Side-chain replacements in a minibinder for ribosome-binding factor A

The target is ribosome-binding factor A from an Anaerolineales bacterium.

Target sequence: MSKIRQQRTADQIMRELSDLVRRNLSDPRLQGITITEVTIDRELEHADIYVHALGDDSRQKEVLRALNHAMGFLRRELAGRIRIKTIPQLHFHWDPTLARAEQVNAILDSLDIPPASDEEE

Starting binder sequence: QEKDKDEDKNLAIIKKLYKRFKKNDKRLRKYLKENPGDEELKELFEILEKAFKRVKKTYYIYKFLAKNQ

Backbone model:
């Protein structure tokens, strides 16, 4: 699979999973979660799905358990929405990039770096 | 109708994060342009830039999904 086709497939999975989580899962443990990135391997055997409960890092274990519980439903729904030969195995991860960036934001809030020149925005 | 109002909570949270990351991205870009030797904040900027790109993509996906309900 080409790199361009890999990226298109990953983006499609991201959009469809975001819609499914937003609309089609009633599990209260999944309220307020966001899919932040999807990557797939070249063989389309594994998809890594990065998630976060934006603003609430304490929910990691609860959210990942709920997503793994919904695995069969999510794969079944993807198969009906995406035209690919086989739906990859889904591997859910808590997004380390957002957790790291929130730490950076906290550091910046503690420093006296002046705002940008167009601060009225 | 009432459920549509509650379903915009994710979009509101994403938008707030997008604005915060955008503000800090501008702030650090200006600082580093004026202080090109500050390796410590350059490293922080690279971390923030990755997250900003992810949150921006996420924001526009969720904005599109909310609009097309």
């Amino acid at each position: 699979m080409s790199k361009i086709r890999q990226q298109r497939t990953a983006d499609q999975i991201m959009r469809e999973l975001s819609d499914l989580v937003r609309r089609n899962l009633s599990d209260p443990r999944l309220q307020g979660i966001t899919i932040t990135e999807v990557t797939i391997d070249r063989e389309l055997e594994h998809a890594d799905i990065y998630v976060h409960a934006l603003g609430d890092d304490s929910r990691q274990k609860e959210v990942l358990r709920a997503l793994n519980h919904a695995m069969g439903f999510l794969r079944r729904e993807l198969a009906g929405r995406i035209r690919i030969k086989t739906i990859p195995q889904l591997h859910f991860h808590w997004d380390p990039t957002l957790a790291r960036a929130e730490q950076v934001n906290a550091i910046l809030d503690s420093l006296d770096i002046p705002p940008a020149s167009d601060e009225e925005e | 109708q009432e459920k549509d109002k509650d379903e915009d909570k994710n979009l509101a949270i994403i938008k707030k994060l997008y604005k915060r990351f955008k503000k800090n991205d501008k702030r650090l870009r200006k600082y580093l342009k004026e202080n090109p030797g500050d390796e410590e904040l350059k490293e922080l900027f690279e971390i923030l830039e990755k997250a900003f790109k992810r949150v921006k993509k996420t924001y526009y996906i969720y904005k599109f999904l909310a609009k097309n309900q």

All structures and outcomes here are computed rather than measured, with each effect judged by comparing predicted interfaces.

The mutant Y62H+L65R has lower predicted affinity than the starting design, which remains the incumbent. In the binder's second helix, Tyr62 lies against target Ser18, Arg22 and Thr34 and hydrogen-bonds to the Ile35 backbone, whereas histidine only grazes Thr34. Arginine in place of Leu65 forms a salt bridge with target Asp19 but brings its positive charge close to Arg22. Either change could be responsible.

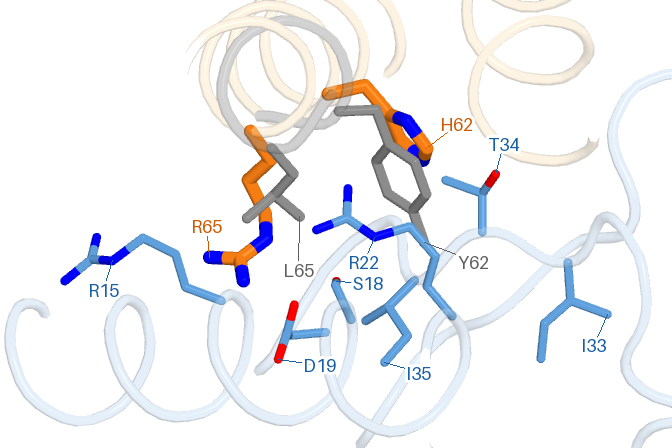
Y62H+L65R near target Ser18, Asp19, Arg22 and Thr34, with old side chains gray, new ones orange and target residues blue. Throughout, dashed lines are the polar contacts of just the one model drawn; the discussion ignores those that don't recur across predictions.

R54F+L65Y is also predicted to bind worse. Binder Arg54, in the second helix, makes a salt bridge with target Asp95 and a hydrogen bond to Thr97. Phenylalanine can make neither and settles against Thr34 and Thr36. Binder Tyr65 keeps contact with target Asp19 but loses Ser18, so the two effects cannot be separated.

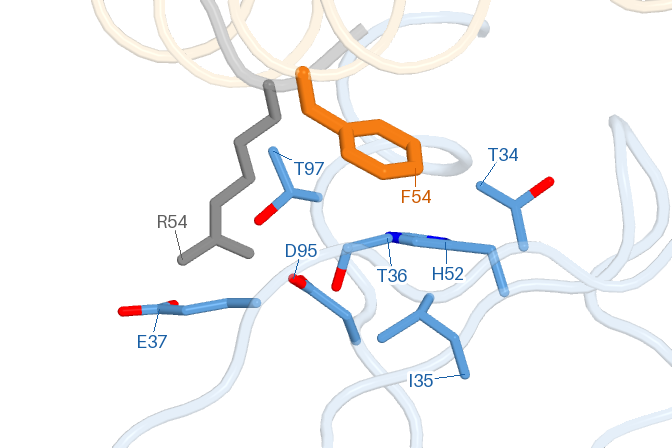
R54F with target Thr34, Thr36, Asp95 and Thr97.

R27I+L48S leaves predicted affinity about the same. In the binder's first helix, Ile27 trades arginine's hydrogen bonds to the backbone of target Leu108 and Ile113 for nonpolar contact with Ile113. In the second, Ser48 hardly reaches target Val104, which leucine touches. Neither original side chain seems essential.

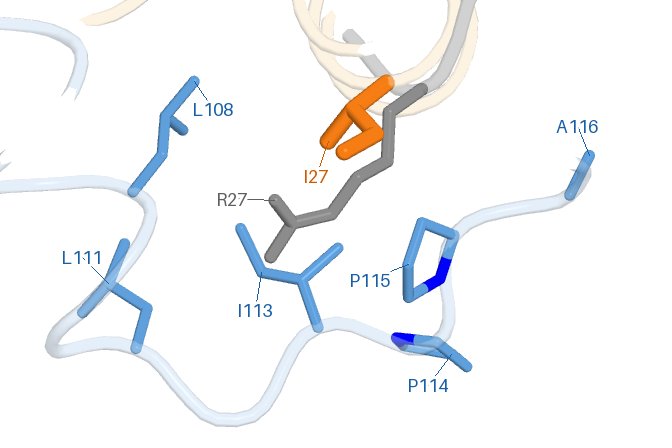
R27I with target Leu108, Ile113 and Pro115.

Q69D, at the binder's C-terminus, makes no clear predicted difference. Glutamine only brushes target Arg22 and Arg23, while aspartate forms salt bridges with both. It also approaches target Asp19, whose like charge may cancel the benefit.

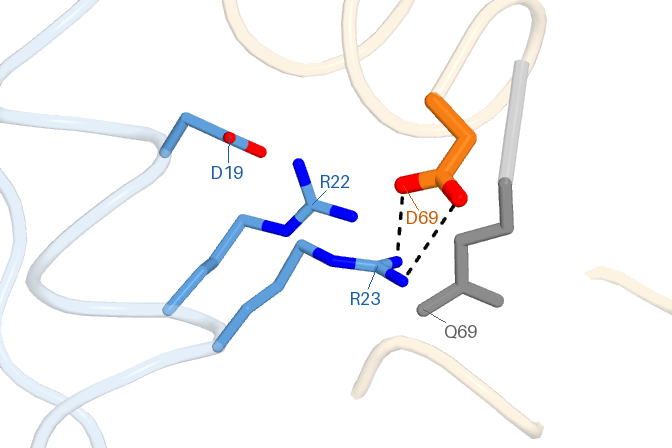
Q69D with target Asp19, Arg22 and Arg23.

With L28W, predicted binding is again essentially unchanged. Leucine and tryptophan at this first-helix position both rest against target Leu108, so the larger ring finds no new partner.

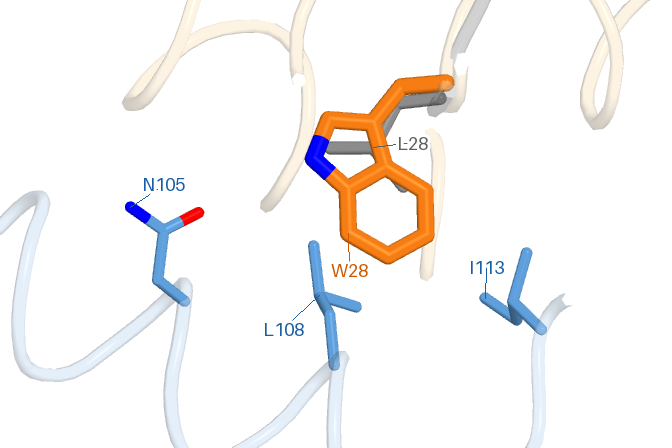
L28W with target Asn105, Leu108 and Ile113.

The single replacement R54Y brings a predicted loss. Tyrosine still touches target Thr97 but gives up the hydrogen bond to it, the salt bridge to Asp95 and the contact with Glu37. Both aromatic residues tried here lack a positive charge, which this acidic patch probably favors.

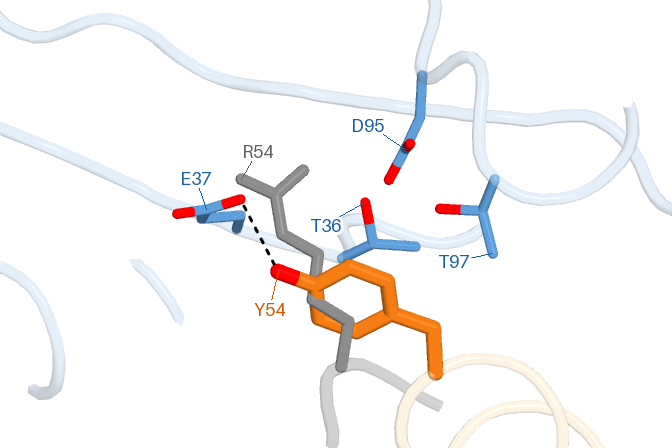
R54Y with target Glu37, Asp95 and Thr97.

T58I gives a predicted gain and becomes the incumbent. Threonine in the binder's second helix touches target Thr34, and isoleucine extends the contact to Thr36. The larger nonpolar side chain plausibly covers this strand better. Elsewhere, binder Glu7 gains a salt bridge with target Arg22, while binder Asn10 loses its hydrogen bond to the target Ile33 backbone.

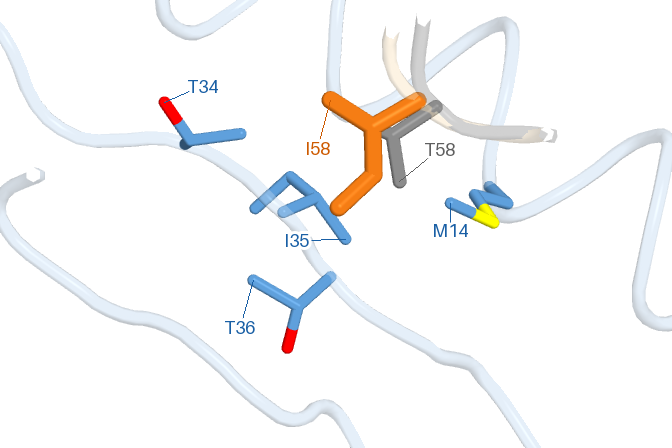
T58I with target Thr34, Ile35 and Thr36.

K3R+K26E+L48F+K57L is far less likely to bind, by the model, and is discarded. Binder positions 3 and 26 stay marginal to the interface, and Phe48 meets target Val104 as leucine does. The clearest change is at binder Lys57 in the second helix, which forms salt bridges with target Asp11 and Glu37 and lies against Met14; leucine makes no lasting contact. That loss is a likely cause, although Phe48 could contribute.

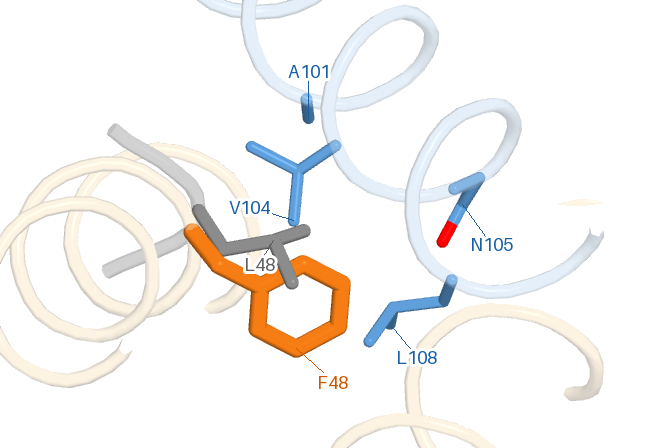
L48F with target Ala101, Val104, Asn105 and Leu108.

Predicted affinity is higher for N24S+E34K+R54K+Q69D, the new incumbent. Binder Ser24 keeps asparagine's hydrogen bond to target Asn105, and binder position 34 has no steady contact before or after. Lys54 loses arginine's hydrogen bond to target Thr97 but forms salt bridges with Glu37 as well as Asp95, consistent with a preference for positive charge. Binder Asp69 again pairs with target Arg22 and Arg23. Q69D alone was neutral in the starting design, and no single replacement can be credited.

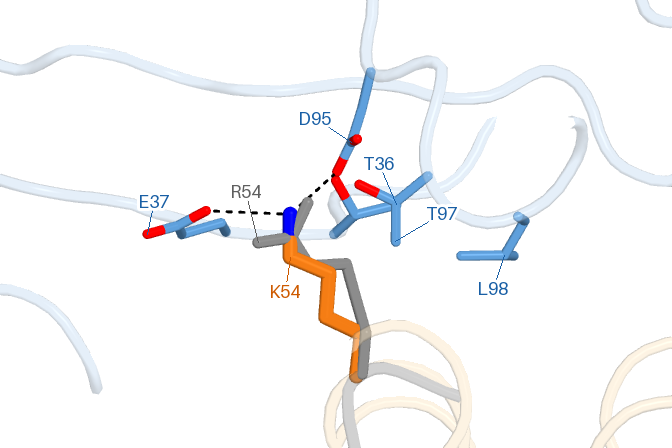
R54K with target Glu37, Asp95 and Thr97.

L11V has no appreciable predicted effect. Neither leucine nor valine at this position in the binder's first helix makes sustained contact with the target.

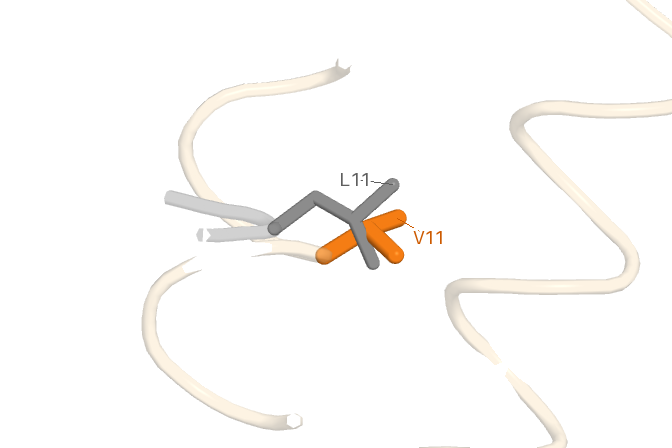
L11V, with no target residue close enough to be drawn.

F21E+S24I is predicted to bind worse than the incumbent. In the binder's first helix, Phe21 covers target Ala101, Glu102 and Asn105. Glutamate hydrogen-bonds to Asn105 but gives up the ring's packing and sets a negative charge beside Glu102. Binder Ile24 cannot make serine's hydrogen bond to Asn105. Both changes look unfavorable, though their shares are unknown.

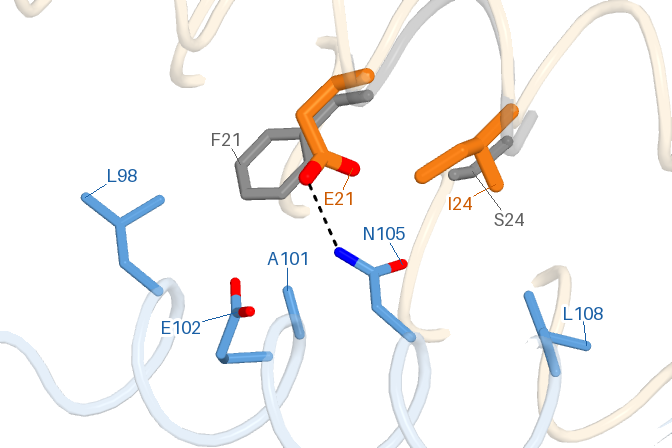
F21E+S24I with target Ala101, Glu102, Asn105 and Leu108.

The model finds K30M about as likely to bind as the incumbent. Methionine, like lysine, reaches from the binder's first helix to target Ala116, suggesting that this contact needs no charge.

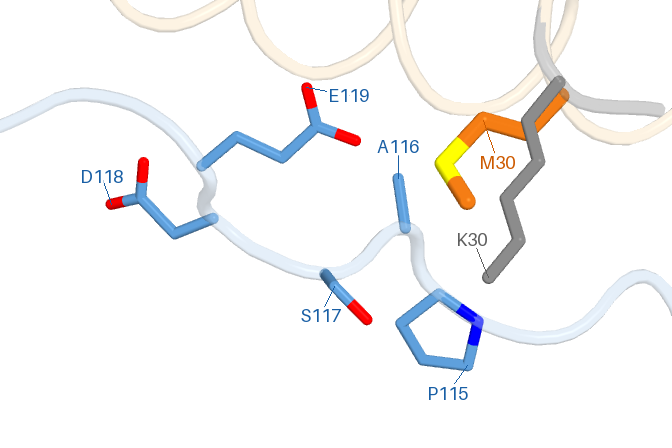
K30M with target Pro115, Ala116 and Ser117.

For L48E, predicted affinity is lower. Both side chains only skim target Ala101, Val104 and Asn105, so their direct contacts do not explain the result. Since the mutant containing Ser48 was neutral, the cost may come from placing a charge beside this largely nonpolar surface rather than from losing leucine.

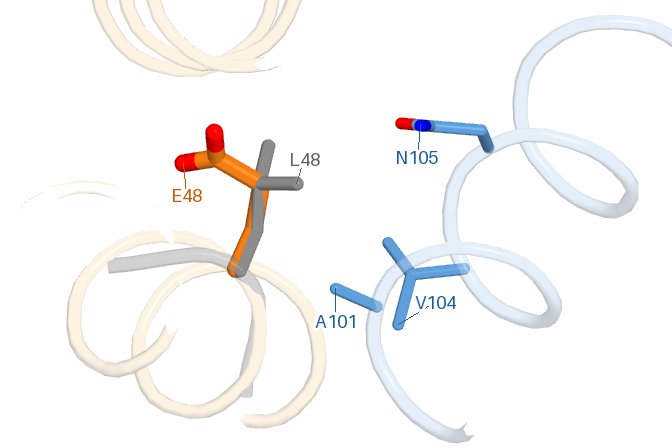
L48E with target Ala101, Val104 and Asn105.

F64D yields neither a predicted gain nor a loss. In the binder's second helix, a ring lying against target Arg15 gives way to a salt bridge with the same residue, apparently an even exchange.

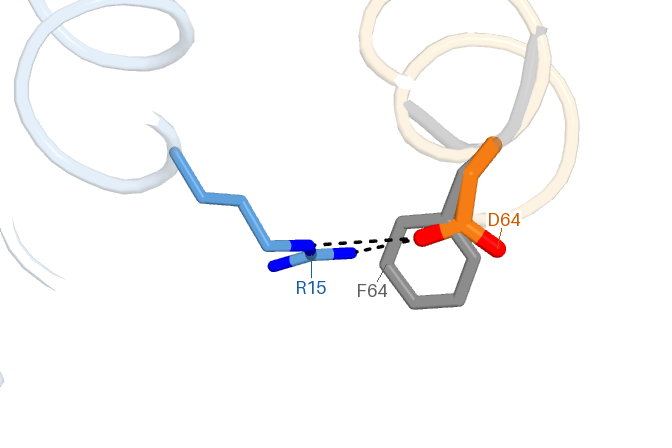
F64D with target Arg15.

D6P+L44S+Y62W+L65R produces a predicted loss. Binder Pro6 touches target Asn24, but proline can disturb a helix. Binder Ser44 keeps target Val104 and loses Ile107. Trp62 stays against target Arg22, with its backbone hydrogen bond moving from target Ile33 to Ser18. Binder Arg65 pairs with target Glu16 and Asp19 but approaches the positive Arg81. Each mutant so far that replaces Leu65 loses its contact with target Ser18 and fares worse, though always alongside other replacements.

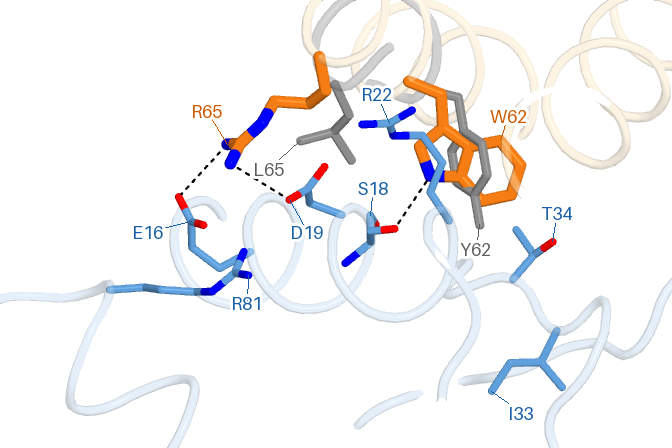
Y62W+L65R with target Glu16, Ser18, Asp19, Arg22 and Arg81.

L17M+Y60K is predicted to bind better and takes over as the incumbent. Leu17, in the binder's first helix, only grazes target Leu54, Leu98 and Glu102, whereas the longer, flexible methionine settles against Leu98. Binder position 60 has no steady contact as tyrosine or lysine. The new nonpolar contact is the more evident explanation, but neither replacement is tested alone.

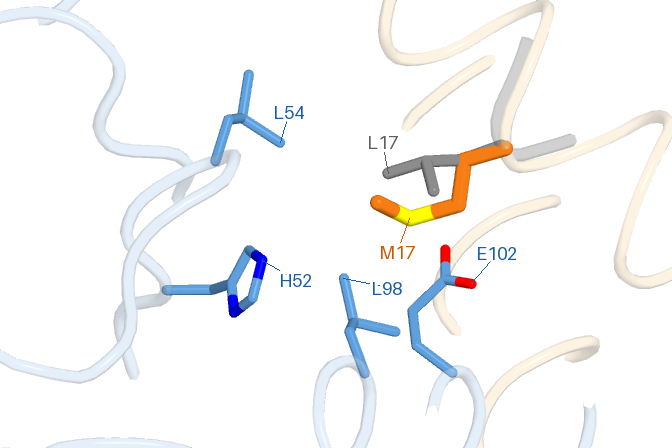
L17M with target Leu54, Leu98 and Glu102.

D25E+Y62N leaves predicted binding about level and is not kept. Binder position 25 stays clear of the target, and Asn62 only brushes target Arg22, against which tyrosine rests. The ring thus seems dispensable here, which hints that the earlier losses with His62 and Trp62 owe more to the accompanying replacements.

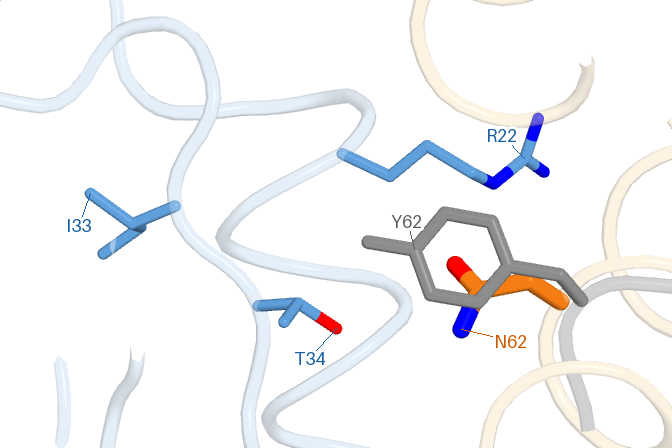
Y62N with target Arg22, Ile33 and Thr34.

The best design overall is the starting binder with L17M+N24S+E34K+R54K+T58I+Y60K+Q69D. Its predicted affinity is far higher than that of the start, and its interface is modelled with confidence.

Final binder sequence: QEKDKDEDKNLAIIKKMYKRFKKSDKRLRKYLKKNPGDEELKELFEILEKAFKKVKKIYKIYKFLAKND

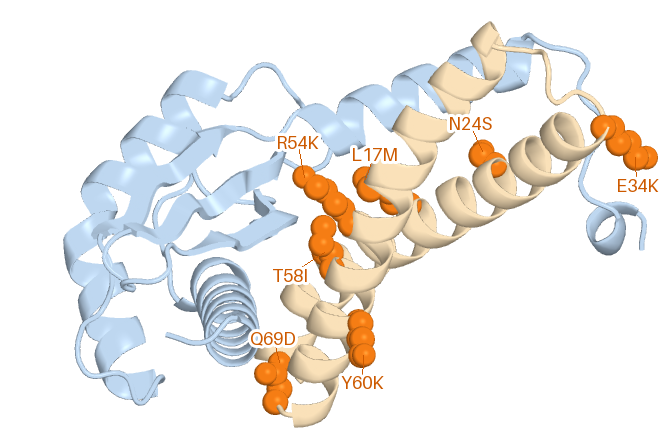
The final complex, with the target pale blue, the binder pale orange and side chains that differ from the start as orange spheres.

Against this target, the predictions favor a binder whose second helix carries positive side chains at positions 54 and 57, facing target Glu37, Asp95 and Asp11. They favor isoleucine at binder position 58 over target Thr34 and Thr36 and, less certainly, leucine at 65 beside target Ser18 and Asp19. Binder Leu44, Ile47 and Ile61 supply further nonpolar contact with the target's helices.

On the binder's first helix, the evidence from combined replacements favors methionine at 17 against target Leu98, phenylalanine at 21 over target Ala101, and a small hydrogen-bonding side chain at 24 for target Asn105. Binder positions 11, 27, 28, 30, 62 and 64 tolerate at least some change, and added salt bridges at 64 or 69 bring no predicted gain alone. The predictions argue against aromatic residues at binder position 54 and glutamate at 48 and, more tentatively, against glutamate at 21, leucine at 57, and arginine or tyrosine at 65.